Designing a minibinder against the cell shape determination protein CcmA

The site on CcmA, a cell shape determination protein from Spirochaetota, poses a mixed chemical problem. Its strands present hydrophobic side chains, charged groups and polar backbone close together, so a binder must cover greasy surface without leaving polar atoms unpaired. All structures and binding effects described here are predicted by computation, not measured.

Target sequence, possibly a single domain: MVNSIVGESTTLRGDFEIDGVLRIDGHFQGSIKGKSEVIIGEKAQASLDLEANDIIIGGKVEGKIKVRGKVRMLPSGHLRGEVIAGKIIIEPGAFFSGQCKMWSE

Starting binder, 69 residues: MVLVALIMKPNGEDEIEIPLQVPPELLSPDMTEAERLEAGRRVAEEFVRQQEEEGIEVTDRRVRLVDPN

The binder meets the site with its second strand, its first helix and nearby loops. Every change is to the binder, and each round modifies, and is compared with, the best design so far.

Round 1. Proline 19 to arginine is paired with glutamate 54 to phenylalanine. In the second strand, Pro19 touches target Gly98 and Gln99 and makes a backbone hydrogen bond with Cys100. In the helix, Glu54 forms salt bridges with target Lys70, Arg72 and Lys87 and touches Ile89. Predicted affinity rises, and both changes are kept. Arg19 retains the Gln99 and Cys100 contacts, while Phe54 lies against target Arg72, Ile89 and Glu91. Binder Gln21 and Glu25 lose hydrogen bonds to target Gln99 and Ser104. Covering Ile89 with a ring may outweigh exposed salt bridges, but neither change is isolated.

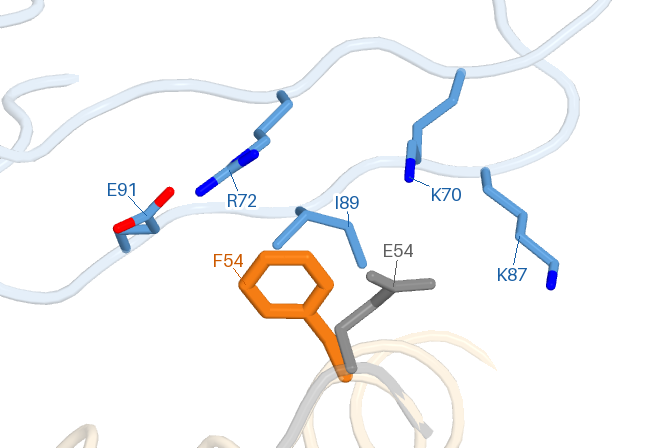
Glutamate 54 to phenylalanine near target Lys70, Arg72, Lys87, Ile89 and Glu91, with the old side chain gray, the new one orange and target residues blue. Dashes in these pictures mark polar contacts in a single prediction; the text counts only contacts that most of the models share.

Round 2. Aspartate 14 to threonine alters a loop residue with no stable target contact. Predicted affinity falls sharply, and no reliable bound arrangement emerges. The contacts do not explain this.

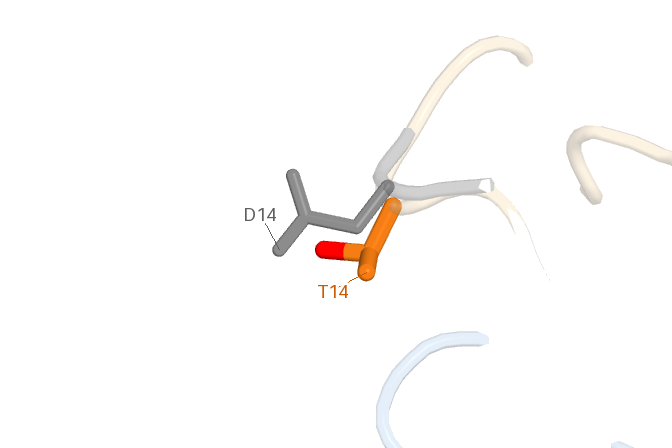
Aspartate 14 to threonine, with no target residue close enough to draw.

Round 3. Proline 10 to methionine, at a loop contact with target Pro92, accompanies arginine 19 to tyrosine, beside target Gln99 and Cys100. A large fall in predicted affinity follows, with no dependable model of the complex. The loop may loosen or the tyrosine may fit poorly; the two effects cannot be separated.

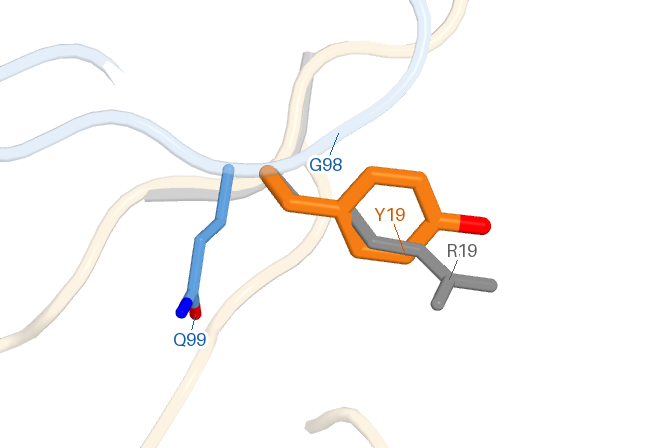
Arginine 19 to tyrosine, overlaid on the earlier pose, with target Gly98 and Gln99.

Round 4. Glutamine 51 to phenylalanine replaces a helix residue that hydrogen-bonds to the backbone of target Ile88 and Ile90. Predicted affinity falls steeply, and the binder's placement becomes uncertain. A phenyl ring cannot replace the amide's bonds, so it probably leaves those backbone groups unpaired.

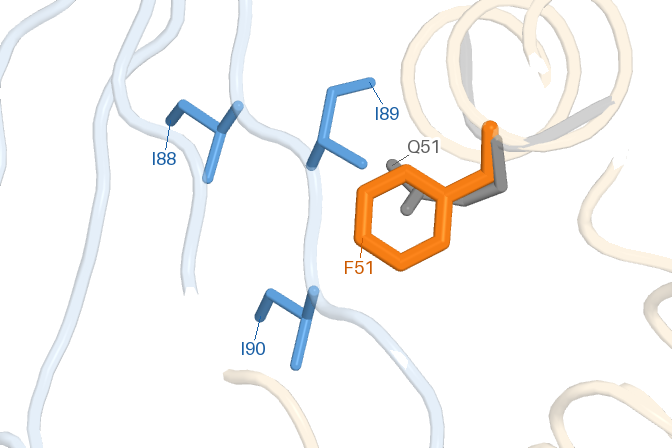
Glutamine 51 to phenylalanine, overlaid on the earlier pose, with target Ile88, Ile89 and Ile90.

Round 5. Glutamate 53 to aspartate shortens a helix residue that forms a salt bridge with target Lys87. The result is a rise in predicted affinity, and the change is carried forward. Asp53 has no lasting target contact, while binder Glu25 regains its bond to target Ser104. The salt bridge appears dispensable, though the reason for the gain is unclear.

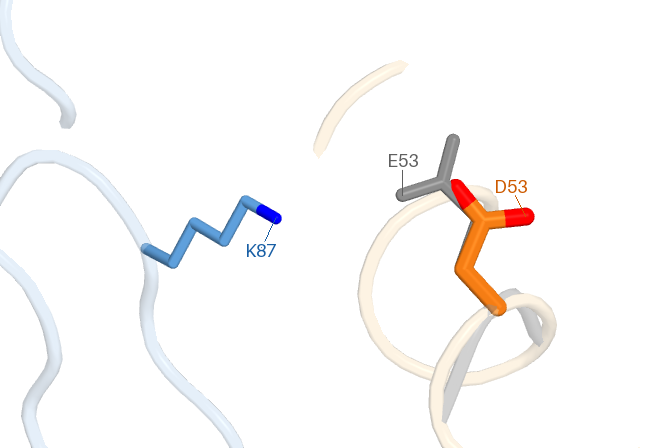
Glutamate 53 to aspartate, with target Lys87.

Round 6. Proline 10 to glutamine changes the loop residue resting on target Pro92. Predicted affinity rises, making this the best design so far. Gln10 keeps that contact and adds a hydrogen bond to the backbone of target Ile90. The new bond plausibly outweighs the losses: binder Asn11 and Glu13 ease away from Pro92, and Glu25 releases Ser104.

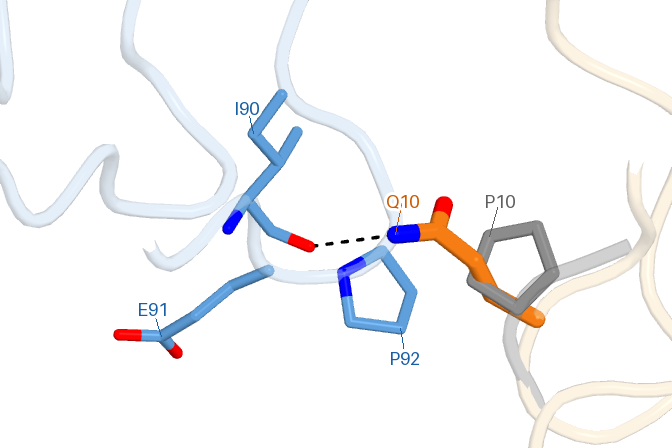
Proline 10 to glutamine, with target Ile90, Glu91 and Pro92.

Round 7. Isoleucine 18 to valine trims a second-strand residue that touches target Ile90. Predicted affinity is essentially unchanged, so Ile18 stays. Val18 contacts target Ile90 and Phe96, suggesting that either branched hydrophobic side chain suits this patch.

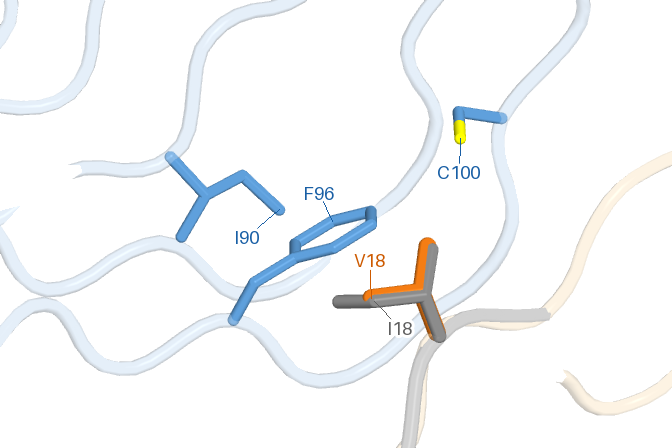
Isoleucine 18 to valine, with target Ile90, Phe96 and Cys100.

Round 8. Glutamine 50 to methionine joins phenylalanine 54 to asparagine. In the helix, Gln50 hydrogen-bonds to the backbone of target Gly86 and Ile88 and touches Lys87, while Phe54 covers target Arg72, Ile89 and Glu91. Predicted affinity falls heavily, leaving no credible pose. Methionine cannot reproduce the amide's bonds and asparagine offers little hydrophobic surface; either could be responsible.

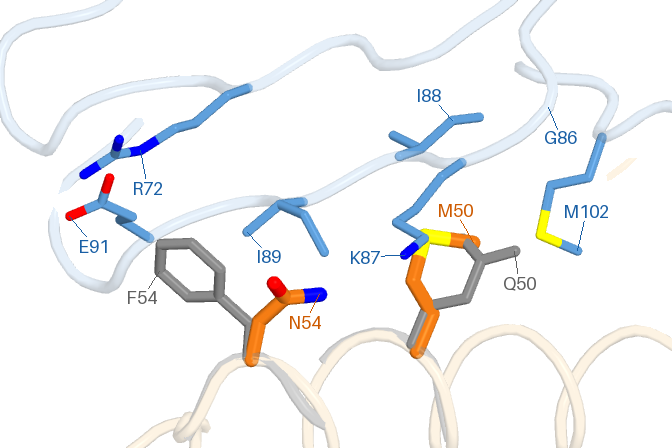
Glutamine 50 to methionine and phenylalanine 54 to asparagine, overlaid on the earlier pose, with target Arg72, Gly86 to Ile89, Glu91 and Met102.

Round 9. Aspartate 14 to threonine, at a position without regular target contact, is combined with isoleucine 18 to valine, next to target Ile90. Predicted affinity holds about level, and neither is kept. Thr14 grazes target Pro92 and Gly93, Val18 rests on Phe96, and the bond from binder Glu25 to target Ser104 returns. Threonine is thus tolerated here, unlike in round 2.

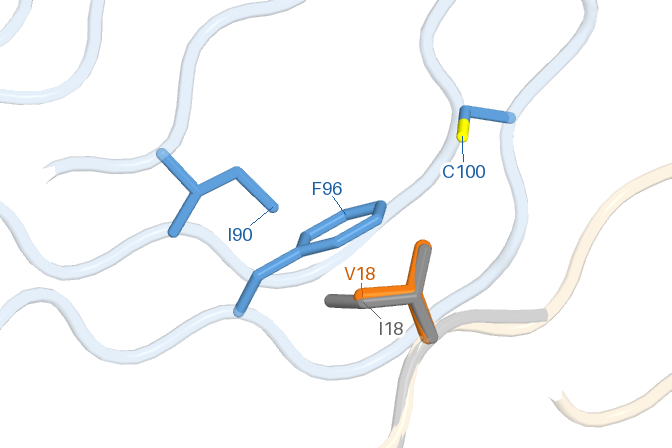
Isoleucine 18 to valine, with target Ile90, Phe96 and Cys100.

Round 10. Phenylalanine 47 to methionine and phenylalanine 54 to methionine alter both helix rings. Phe47 sits against target Ile88, Ile90 and Met102, and Phe54 against Arg72, Ile89 and Glu91. The fall in predicted affinity is large, and the pose is unreliable. Flexible chains may cover these surfaces less well than rings, at one position or both.

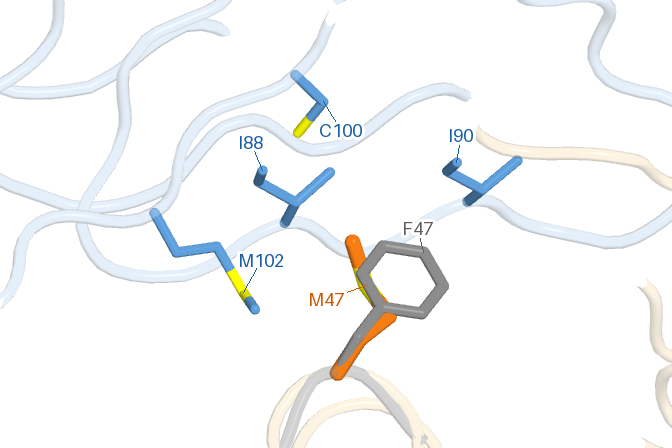
Phenylalanine 47 to methionine, with target Ile88, Ile90, Cys100 and Met102.

Round 11. Phenylalanine 47 to isoleucine and phenylalanine 54 to histidine revisit the rings on those same two patches. Predicted affinity falls far, again without a trustworthy complex. Isoleucine has less reach and histidine is more polar, so either may weaken the packing.

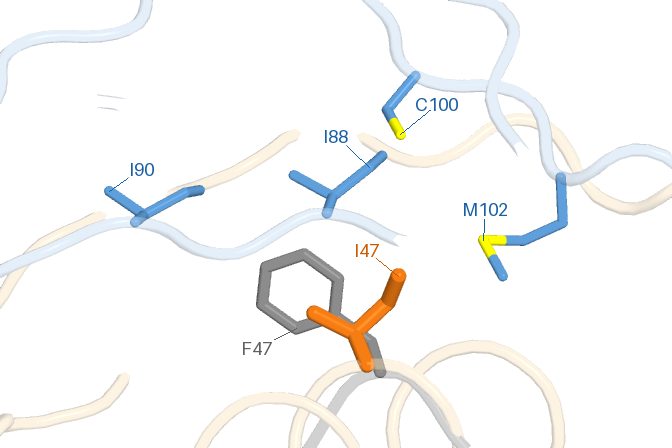
Phenylalanine 47 to isoleucine, with target Ile88, Ile90, Cys100 and Met102.

Round 12. Glutamate 25 to aspartate shortens a loop residue that currently has no persistent target contact. Predicted affinity barely moves, and Glu25 remains. Asp25 hydrogen-bonds to target Ser104, which binder Pro23 now also touches. These peripheral contacts seem to add little.

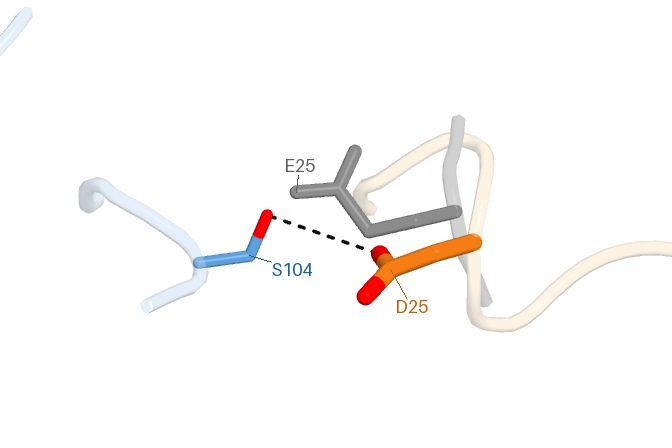
Glutamate 25 to aspartate, with target Ser104.

Round 13. Aspartate 14 to threonine is tried alone on the current design, where Asp14 still lacks a stable contact. There is no clear change in predicted affinity, and it is not adopted. Thr14 also stays clear of the target. The round 2 result may reflect that earlier sequence or an uncertain prediction.

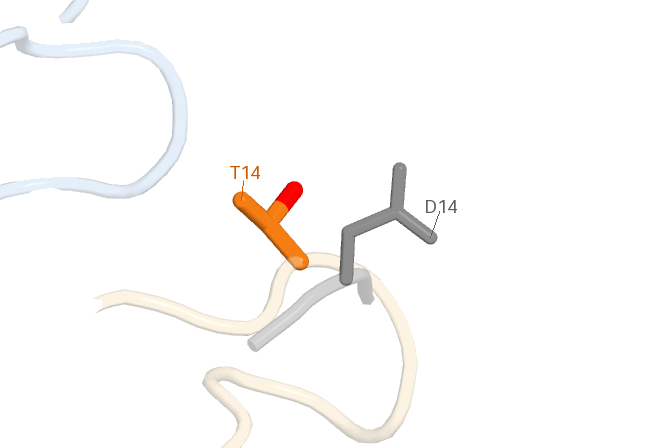
Aspartate 14 to threonine, with no target residue within drawing range.

Round 14. Arginine 19 to proline comes with glutamine 21 to proline. Both strand residues make backbone hydrogen bonds with target Cys100, and they touch Gln99 and Lys101, respectively. Predicted affinity falls sharply, and no convincing pose remains. Proline lacks a backbone NH and can disrupt strand pairing. Since Pro19 pairs with Cys100 in the starting design, Pro21 or the combination is the likelier cause.

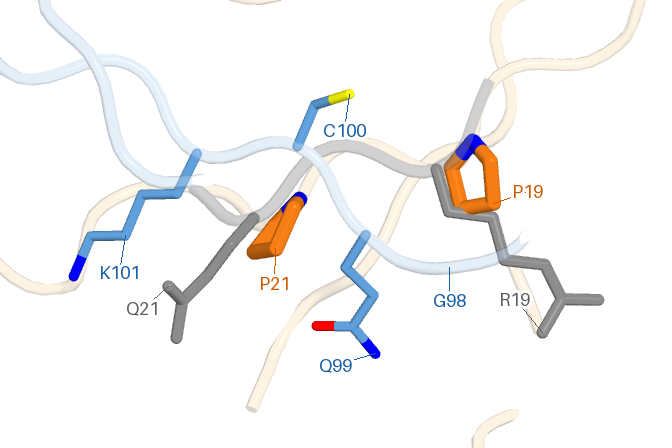
Arginine 19 to proline and glutamine 21 to proline, with target Gly98, Gln99, Cys100 and Lys101.

Round 15. Leucine 3 to glutamine, at a first-strand contact with target Gln99, is paired with isoleucine 18 to valine, beside target Ile90. Predicted affinity falls, and both are discarded. Gln3 hydrogen-bonds to Gln99, while Val18 only brushes target Ile90 and Cys100. Valine alone is neutral in round 7, which suggests that the new bond is a poor substitute for leucine's packing.

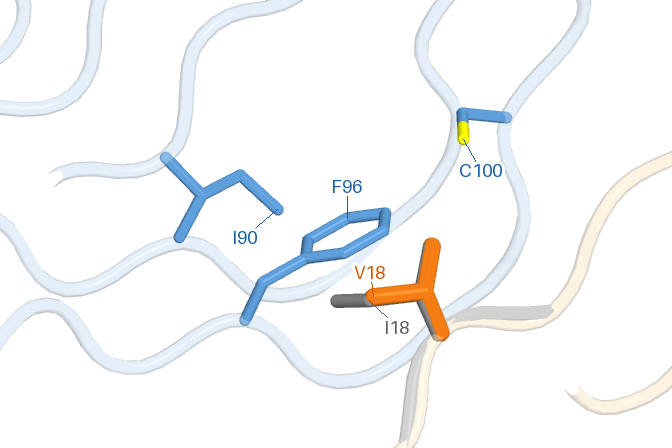
Isoleucine 18 to valine, with target Ile90, Phe96 and Cys100.

Round 16. Asparagine 11 to aspartate and proline 23 to methionine change two loop residues. Asn11 lightly touches target Pro92, and Pro23 skims Lys101 and Met102. The pair brings a fall in predicted affinity. Yet Asp11 settles against Pro92, Met23 against Lys101, and binder Ile56 against target Glu91. These added contacts do not account for the loss.

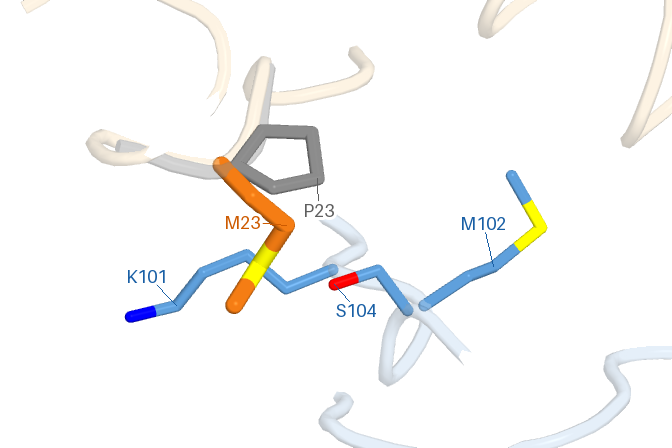
Proline 23 to methionine, with target Lys101, Met102 and Ser104.

Round 17. Lysine is placed in the helix by the single change phenylalanine 47 to lysine, where the ring contacts target Ile88, Ile90 and Met102. Predicted affinity falls steeply, and the binder has no well-defined placement. The change likely removes close packing while forcing a charge against hydrophobic surface.

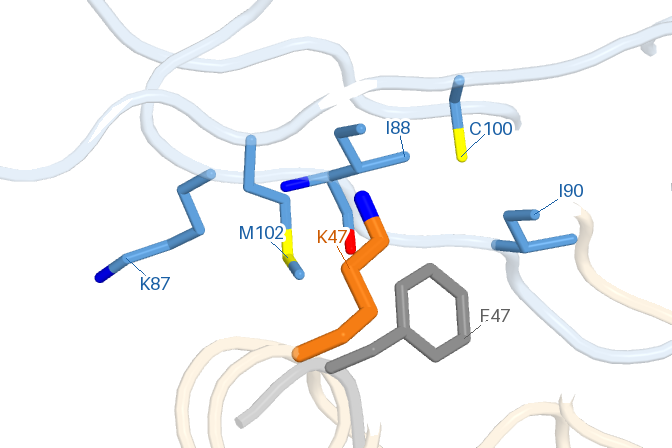
Phenylalanine 47 to lysine, overlaid on the earlier pose, with target Lys87, Ile88, Ile90, Cys100 and Met102.

The best design overall comes from round 6 and carries Gln10, Arg19, Asp53 and Phe54. Its predicted affinity is far above that of the starting binder, and its interface is modelled with confidence.

Final binder: MVLVALIMKQNGEDEIEIRLQVPPELLSPDMTEAERLEAGRRVAEEFVRQQEDFGIEVTDRRVRLVDPN

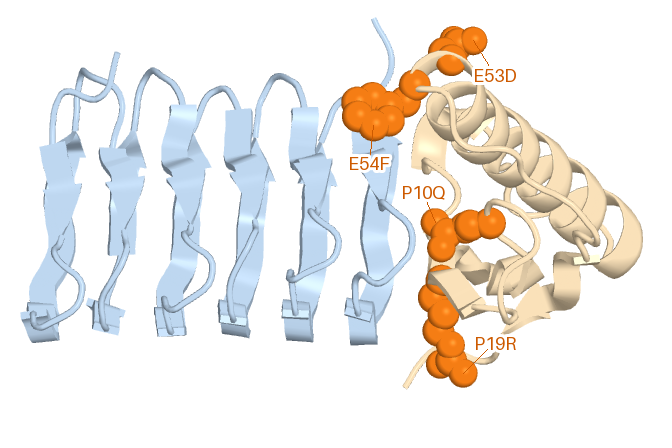
The final complex, with the target pale blue, the binder pale orange and side chains that differ from the start as orange spheres.

Against this target, the predictions favor hydrophobic packing combined with hydrogen bonds to the backbone. Binder position 47 suits phenylalanine over target Ile88, Ile90 and Met102. Binder Gln51 and Gln10 supply amides to the backbone around target Ile88 and Ile90. Binder Gln50 bonds to the neighboring backbone and Phe54 covers target Ile89, although neither is tested alone. Binder positions 19 and 21 need backbones able to pair with target Cys100, position 18 accepts isoleucine or valine, and position 3 appears to prefer leucine to glutamine.

The predictions argue against lysine at binder position 47, phenylalanine at 51, replacing both helix rings, and prolines at both 19 and 21. They give little reason to preserve salt bridges to target Lys87 or to pursue contacts with Ser104.